The starting design was a 120-residue nanobody, modelled against a subtilisin inhibitor domain-containing protein from Thermomonospora. It lay across the target's strands and neighbouring loops, using all three CDRs and part of its framework. Nothing here was made or tested in a lab: structures and binding effects alike were computed. Numbering is sequential along each chain, not by an antibody scheme.

Target: MSTLTVRLLTGAALTASLLSALPAAPAAAVDTVLRLTITEPAPTGARMVVLTCDPAGGTHPRAAAACADLTRTGGRIVRGRSNAACTREYWPATGRAVGLWRGRIVRWSRTYSNLCELRAHTGAVFRF

Starting nanobody: QVQLQESGGGLVQAGGSLRLSCAASGSSFDVELMGWYRQAPGKQRELVAAIVSGVYPVYANSVKGRFTISRDNAANTVYLQMNSLKPEDTAVYYCNVLLRIGGDTYEQYWGQGTQVTVSS

Co-folded model of the target and the binder:
């Protein structure tokens, strides 16, 4: 019969608490989705794309540039008019933008005298 | 003239699930956006999730991977499946729809709100 004598060794373990600075959680952010429509008189008619941002995409052929324009304006569709030389032809172009930009509802529509003028005021957003 | 019927809120333990629904009824209309916002006490109302143009889901970063939005376009009904709920998800959840009612006119409609409470 072997008696096991267990000797308790009490060691003070110094635990160094490492305070790691965790990055602050980013504020809640949401994707951007806009349905964009250009309407002109018949027979030209209407065309539509979807623009996504963060990441840029959708069916918009210039999604990255359109998203960059919206970032610069803080989500406003109209910017300062560019120096584009437009004809005075009257062929009214109506732009529409509906959806969300970074969680905020966008509902915008405006008619310009022609497509060149629509694009001069909206940059890459309506270049499709 | 548009009515929103919300359901599915309640009390649930952390880690649990709830499913919210919101049906839009009234007239024939173009639905541009259907979704959910929430407001906790002392905070601003914030977007939770939405479907844009009937096909594009959008989520707040705080709910990505836990919440799923879906829509039954034929019924004009949006669903929010909320999984892995946390106490921080406690809020009043509001259905929101954006309708095109004619030409360049859009109207935003809000539900009455449904309370979601997540206990520890």
């Amino acid at each position: 019969m072997s008696t096991l004598t267990v000797r308790l060794l009490t060691g003070a373990a110094l635990t160094a608490s490492l305070l790691s600075a965790l990055p602050a959680a980013p504020a809640a952010a949401v994707d951007t989705v806009l349905r964009l429509t250009i309407t002109e008189p018949a027979p030209t008619g209407a065309r539509m794309v979807v623009l996504t941002c963060d990441p840029a995409g959708g069916t918009h052929p210039r999604a990255a540039a359109a998203c960059a324009d919206l970032t610069r304006t803080g989500g406003r569709i109209v910017r300062g008019r560019s120096n584009a030389a437009c004809t005075r032809e009257y062929w009214p172009a109506t732009g529409r933008a509906v959806g969300l930009w970074r969680g905020r509802i966008v509902r915008w529509s405006r008619t310009y005298s022609n497509l060149c003028e629509l694009r001069a005021h909206t940059g890459a957003v309506f270049r499709f | 003239q548009v009515q929103l019927q919300e359901s599915g809120g309640g009390l649930v333990q952390a880690g649990g699930s709830l499913r919210l629904s919101c049906a839009a009824s009234g007239s024939s209309f173009d639905v541009e956006l259907m979704g959910w916002y929430r407001q906790a006490p002392g905070k601003q109302r914030e977007l939770v999730a939405a479907i844009v143009s009937g096909v594009y889901p959008v989520y707040a970063n705080s709910v990505k991977g836990r919440f799923t939005i879906s829509r039954d376009n034929a019924a004009n009904t949006v669903y929010l499946q909320m999984n892995s709920l946390k106490p921080e998800d406690t809020a009043v959840y509001y259905c929101n729809v954006l309708l095109r009612i004619g030409g360049d006119t859009y109207e935003q409609y809000w539900g009455q709100g449904t309370q979601v409470t997540v206990s520890s």

The binder's Leu33, Val52, Tyr56 and Val58 covered a hydrophobic patch formed by target Val33, Val50 and Leu100. In CDR3, Tyr106 rested against target Val98 and Arg107. Binder Glu32, Lys64 and Asp104 formed salt bridges with target Arg35, Asp31 and Arg96, respectively.

The first round evaluated G103I in CDR3, and the resulting binder was predicted to be tighter than the start. The glycine had hardly reached target Arg96, whereas isoleucine lay against it. An arginine's aliphatic stem offers a surface for nonpolar side chains, which may explain the gain. Binder Arg100 also left its like-charged neighbour, target Arg96, though it ended up near target Arg35. This design became the incumbent, the best so far and the basis for further mutations.

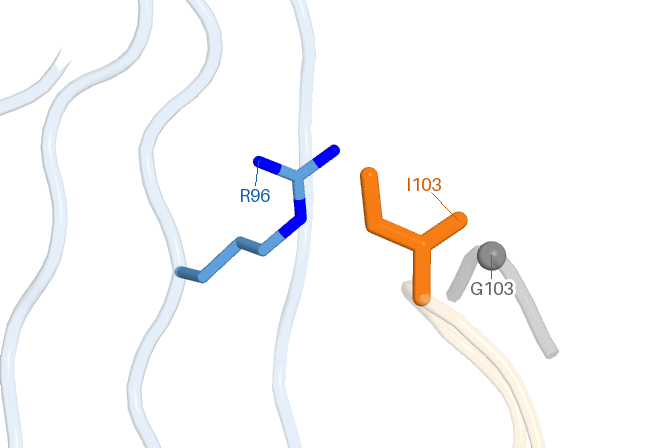
G103I beside target Arg96, with the old side chain in gray, the new one in orange and target residues in blue. These views use one predicted model apiece and draw its polar contacts as dashes; the text follows the consensus of the predictions, so the two can differ.

Modelling suggested that, upon V55T in CDR2, the binder lost affinity. Neither valine nor threonine held a steady contact with the target, but the nanobody adopted a different pose. Local contacts did not explain the loss, and the mutation was dropped.

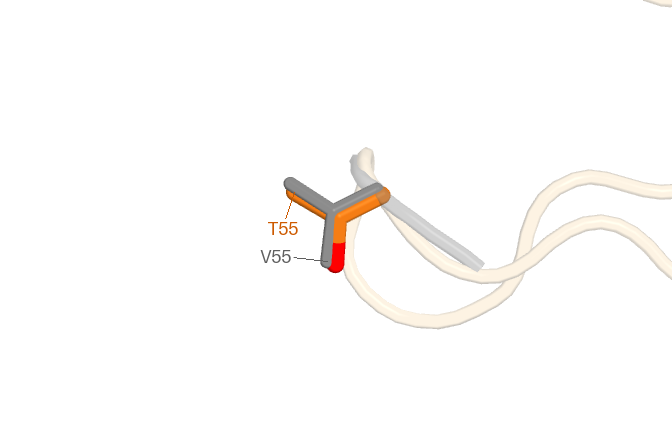
V55T, with the old binder laid onto the new pose and no target residue near enough to draw.

In the P57L variant, predicted recognition of the target was intact. This CDR2 position hydrogen-bonded to target Val30 backbone to backbone, and leucine kept that bond, presumably because it did not involve the side chain. With no clear gain, the incumbent stayed.

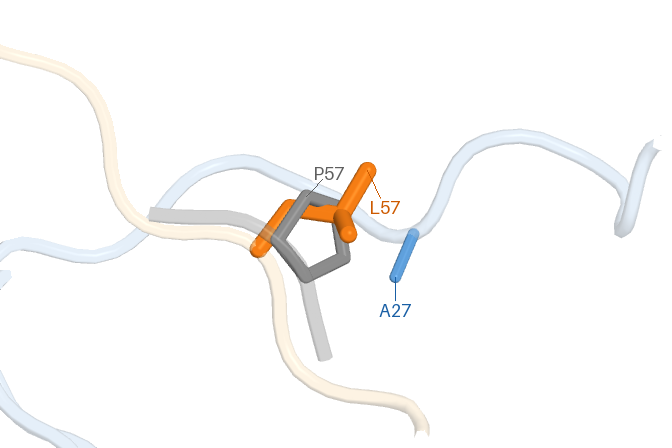
P57L near target Ala27, with the old binder laid onto the new pose.

S53G, also in CDR2, gave a binder predicted to be about as tight as the incumbent. The serine had only grazed target Arg35, and glycine made no lasting contact, so little seemed to depend on that side chain in this design. Ser53 was kept.

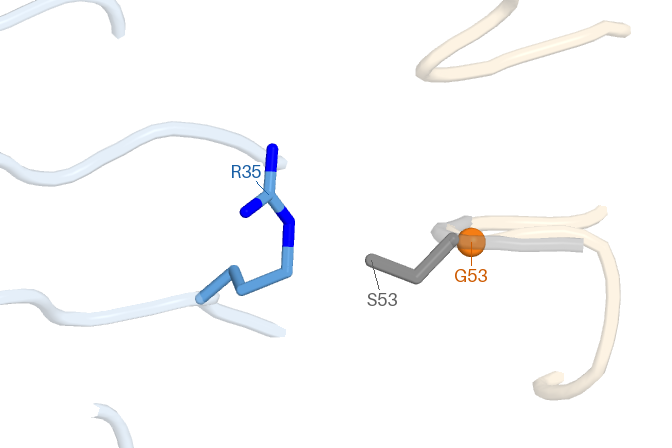
S53G beside target Arg35.

With L33I+T105V+Q108E, the binder gained affinity in the model. In CDR1, Ile33 kept the leucine's contact with target Leu100 and added target Gly99. In CDR3, position 105 stayed clear of the target, and Glu108, like the glutamine, only brushed target Ile105 and Arg107. Binder Tyr37 gained a hydrogen bond to the backbone of target Gly103. A closer fit at position 33 was plausible, but no mutation was tried alone, so none could be credited. All three were carried forward.

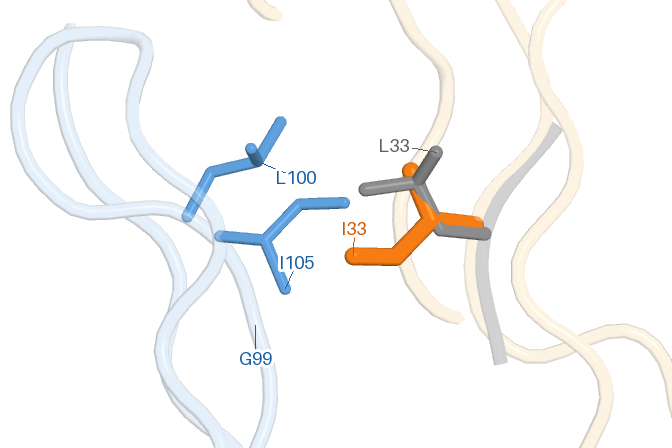
L33I among target Gly99, Leu100 and Ile105.

In the V58A variant, computed recognition was better. This CDR2 valine had pressed against target Asp31, Val33 and Leu100, while alanine only skimmed them and target Val30 and Thr32. Other binder residues gained contacts: Ile33 with target Ile105, Leu47 with target Leu100 and Val52 with target Gly99. Removing bulk probably let the surrounding surface settle closer. This became the incumbent.

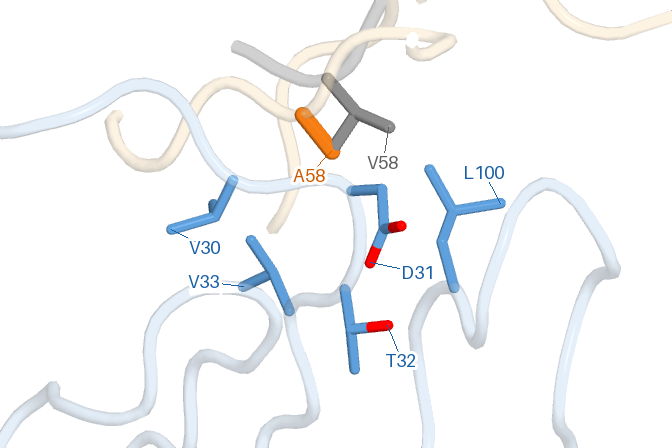
V58A facing target residues Val30 to Val33 and Leu100.

The next round evaluated Y56K in CDR2, and the result was a looser predicted binder. The tyrosine had covered target Val33 and Val50, but lysine made only slight contact with Val33. Binder Ile33 and Leu47 also came off target Leu100. A flexible, charged side chain was probably a poor substitute for a ring on this nonpolar patch, and Tyr56 stayed.

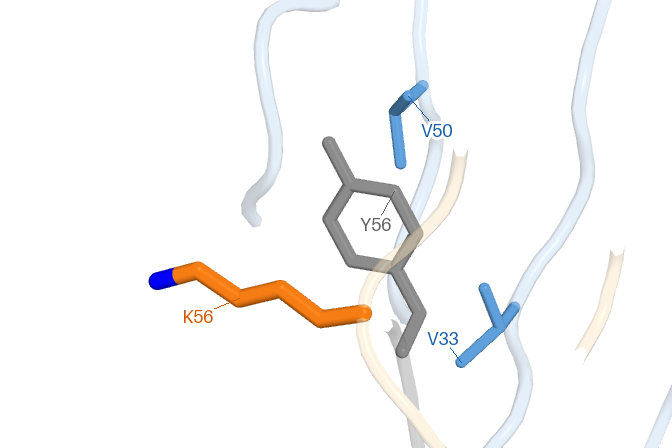
Y56K beside target Val33 and Val50.

Modelling indicated that P57V cost the binder affinity. Proline had lightly touched target Val30 and Val33, and valine was similarly peripheral, near target Ala28 and Val30. Binder Lys64 lost its contact with target Val30 and its hydrogen bond to the backbone of target Asp54, and binder Val52 left target Gly99. Since leucine had been tolerated, albeit in an earlier incumbent, valine's branching next to the backbone may have disturbed the local geometry. Pro57 was retained.

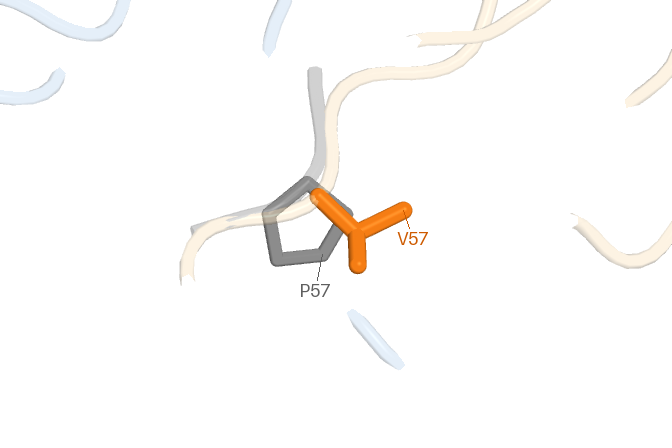
P57V, with no target residue near enough to draw.

In the Y56W variant, predicted recognition was poorer. Tryptophan kept target Val50 but exchanged target Val33 for target Gly58, and the pose shifted. As with lysine, binder Val52 came off target Val33 and binder Ile33 off target Leu100. Aromatic character alone was apparently not enough, and tyrosine's size and shape seemed to suit the site. The incumbent stood.

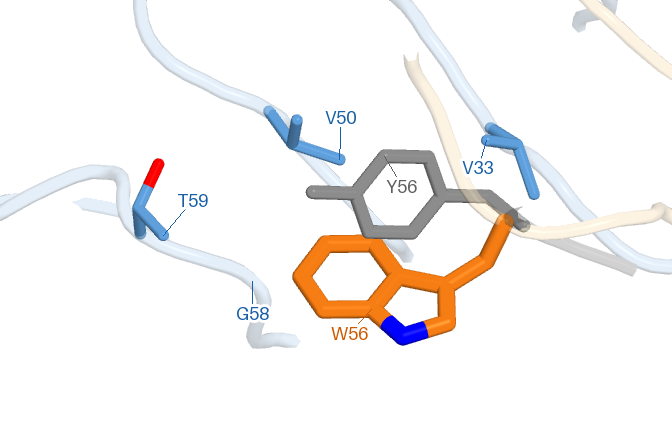
Y56W among target Val33, Val50, Gly58 and Thr59.

Y106I, in CDR3, produced a binder predicted to be far looser than the incumbent. Isoleucine still touched target Val98 and Arg107, but binder Ile33 lost target Leu100 and Ile105, and binder Tyr59 lost its backbone hydrogen bond with target Val30. New salt bridges, from binder Lys64 to target Asp31 and binder Glu108 to target Arg107, did not compensate. A flat ring can lie along an arginine as isoleucine cannot, and may have helped seat the whole interface. Tyr106 stayed.

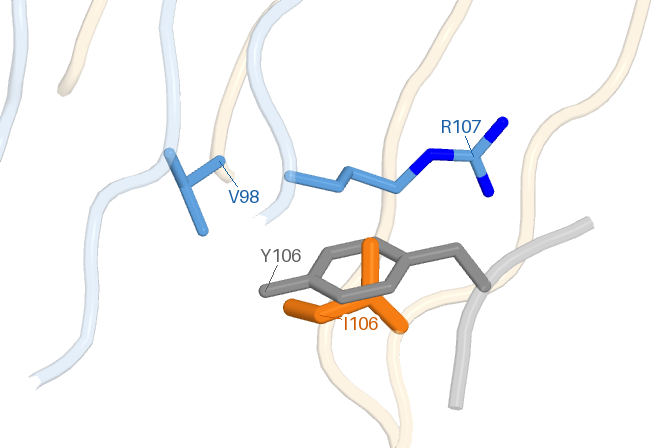
Y106I against target Val98 and Arg107.

Upon A58N, the binder lost a great deal of modelled affinity. Asparagine pressed on target Val33, where alanine had made only light contact. Binder Tyr59 and Lys64 left target Ala29, and the backbone bond between binder Tyr59 and target Val30 disappeared. Together with the valine result, this suggested a cramped site, where a polar amide would be especially hard to accommodate. Ala58 was kept.

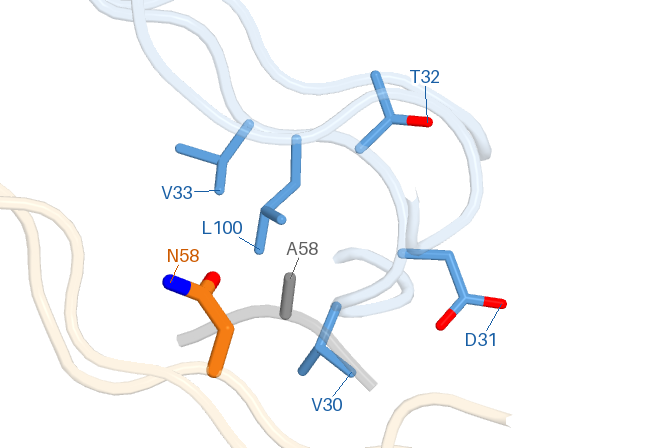
A58N facing target residues Val30 to Val33 and Leu100.

In the V52Y+P57I+L98R variant, predicted recognition was far poorer. The model could not place this binder reliably, so its new contacts were unknown. In the incumbent, Val52 had nestled against target Val33, Gly99 and Leu100, Pro57 had been peripheral, and CDR3 Leu98 had leaned on target Arg107. Crowding by tyrosine, branching at position 57 and repulsion between arginines were all possible causes that could not be separated. None of the mutations was adopted.

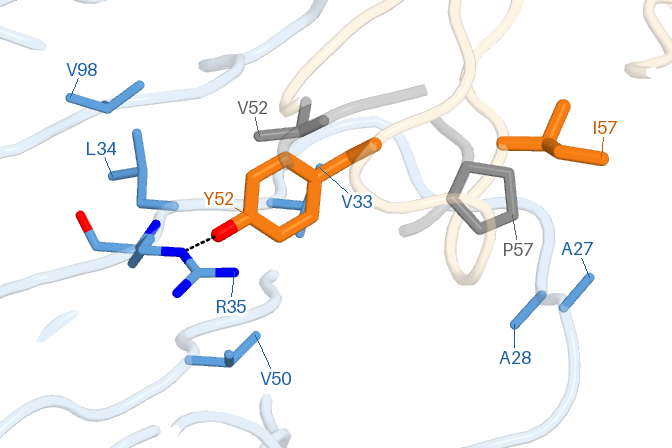
V52Y and P57I, with nearby target residues including Ala28, Val33, Arg35, Val50 and Val98.

I103L yielded a binder expected to be about as tight as the incumbent. Leucine lay against target Arg96 just as isoleucine had, suggesting that nonpolar bulk mattered more here than exact shape. Ile103 remained.

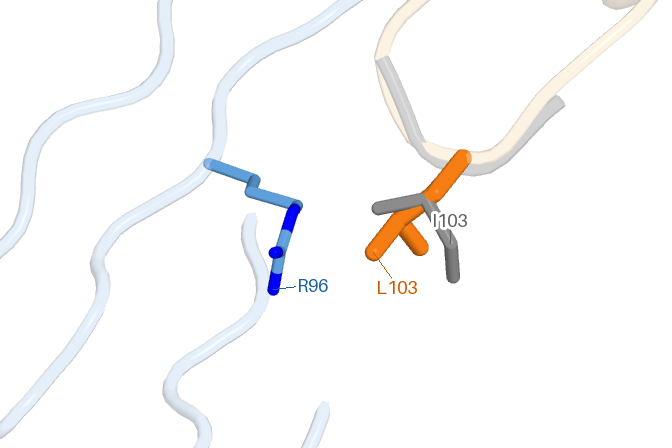
I103L beside target Arg96.

Modelling suggested that, upon Y106R, the binder's affinity fell steeply. Arginine kept contact with target Arg107 but gave up target Val98, and binder Ile33 and Leu47 both left target Leu100. As with isoleucine, removing the ring seemed to unsettle the interface, here with the likely added cost of two positive charges meeting. The incumbent was unchanged.

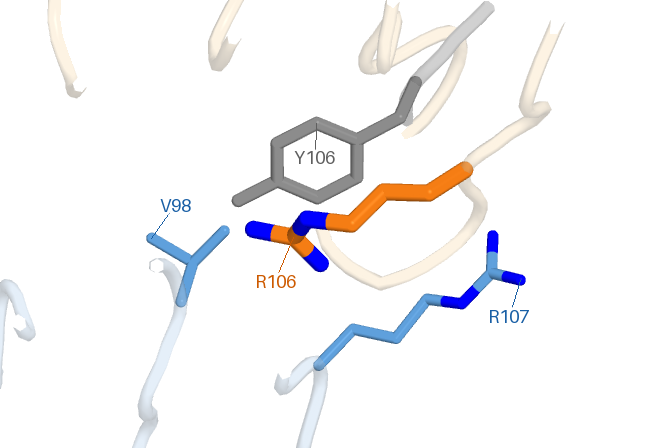
Y106R beside target Val98 and Arg107.

In the E32D+I103L+Y106G variant, computed recognition was much poorer. Binder Asp32 kept the glutamate's salt bridge with target Arg35 and its contact with target Val98. The pose shifted, Leu103 moved from target Arg96 to target Thr37, and Gly106 had no stable contact. Binder Ile33 and Tyr59 lost the same contacts as with Y106I. Given the single mutations at 103 and 106, the missing tyrosine was the likeliest cause, although E32D was never tried alone. The variant was discarded.

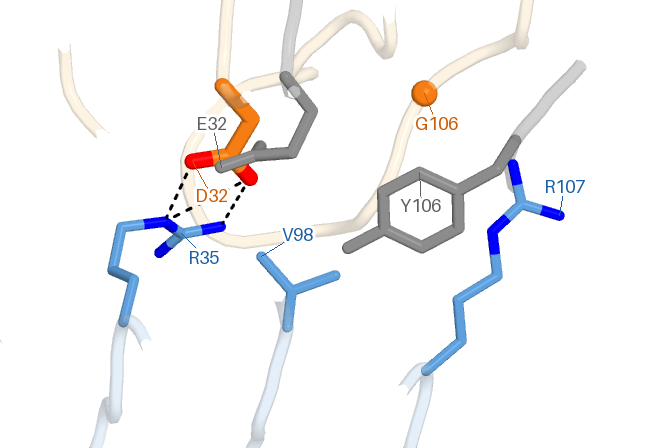
E32D and Y106G with target Arg35, Val98 and Arg107.

The best design overall carried L33I+V58A+G103I+T105V+Q108E. It was predicted to bind far better than the start, with a confidently modelled interface.

Final nanobody: QVQLQESGGGLVQAGGSLRLSCAASGSSFDVEIMGWYRQAPGKQRELVAAIVSGVYPAYANSVKGRFTISRDNAANTVYLQMNSLKPEDTAVYYCNVLLRIGIDVYEEYWGQGTQVTVSS

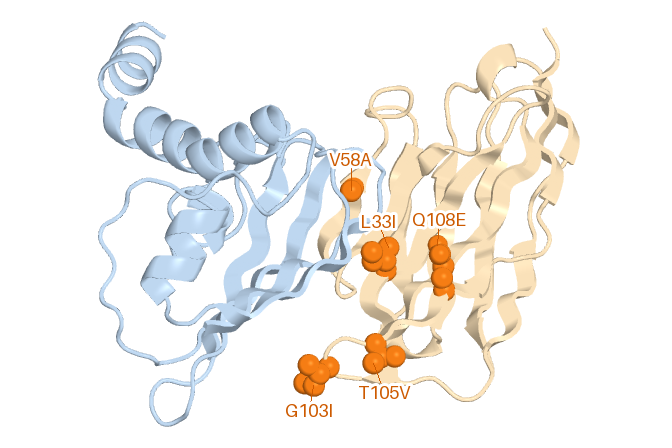
The final complex, with the target in pale blue, the binder in pale orange and side chains that differ from the start as orange spheres.

Overall, the predictions favored close nonpolar cover of target Val33, Val50, Gly99 and Leu100, supplied by the binder's Ile33, Leu47, Val52 and Tyr56. They favored tyrosine at binder position 106 against target Val98 and Arg107, and isoleucine or leucine at binder position 103 against target Arg96. Binder position 58 did best with a small alanine, beside Tyr59 and its backbone bond to target Val30. The acidic binder residues Glu32 and Asp104 paired with target Arg35 and Arg96 in the best design, though their value was never isolated. On the binder, the predictions disfavored removing the ring at 106, larger residues at 58 (above all asparagine), lysine or tryptophan at 56, valine at 57 and threonine at 55.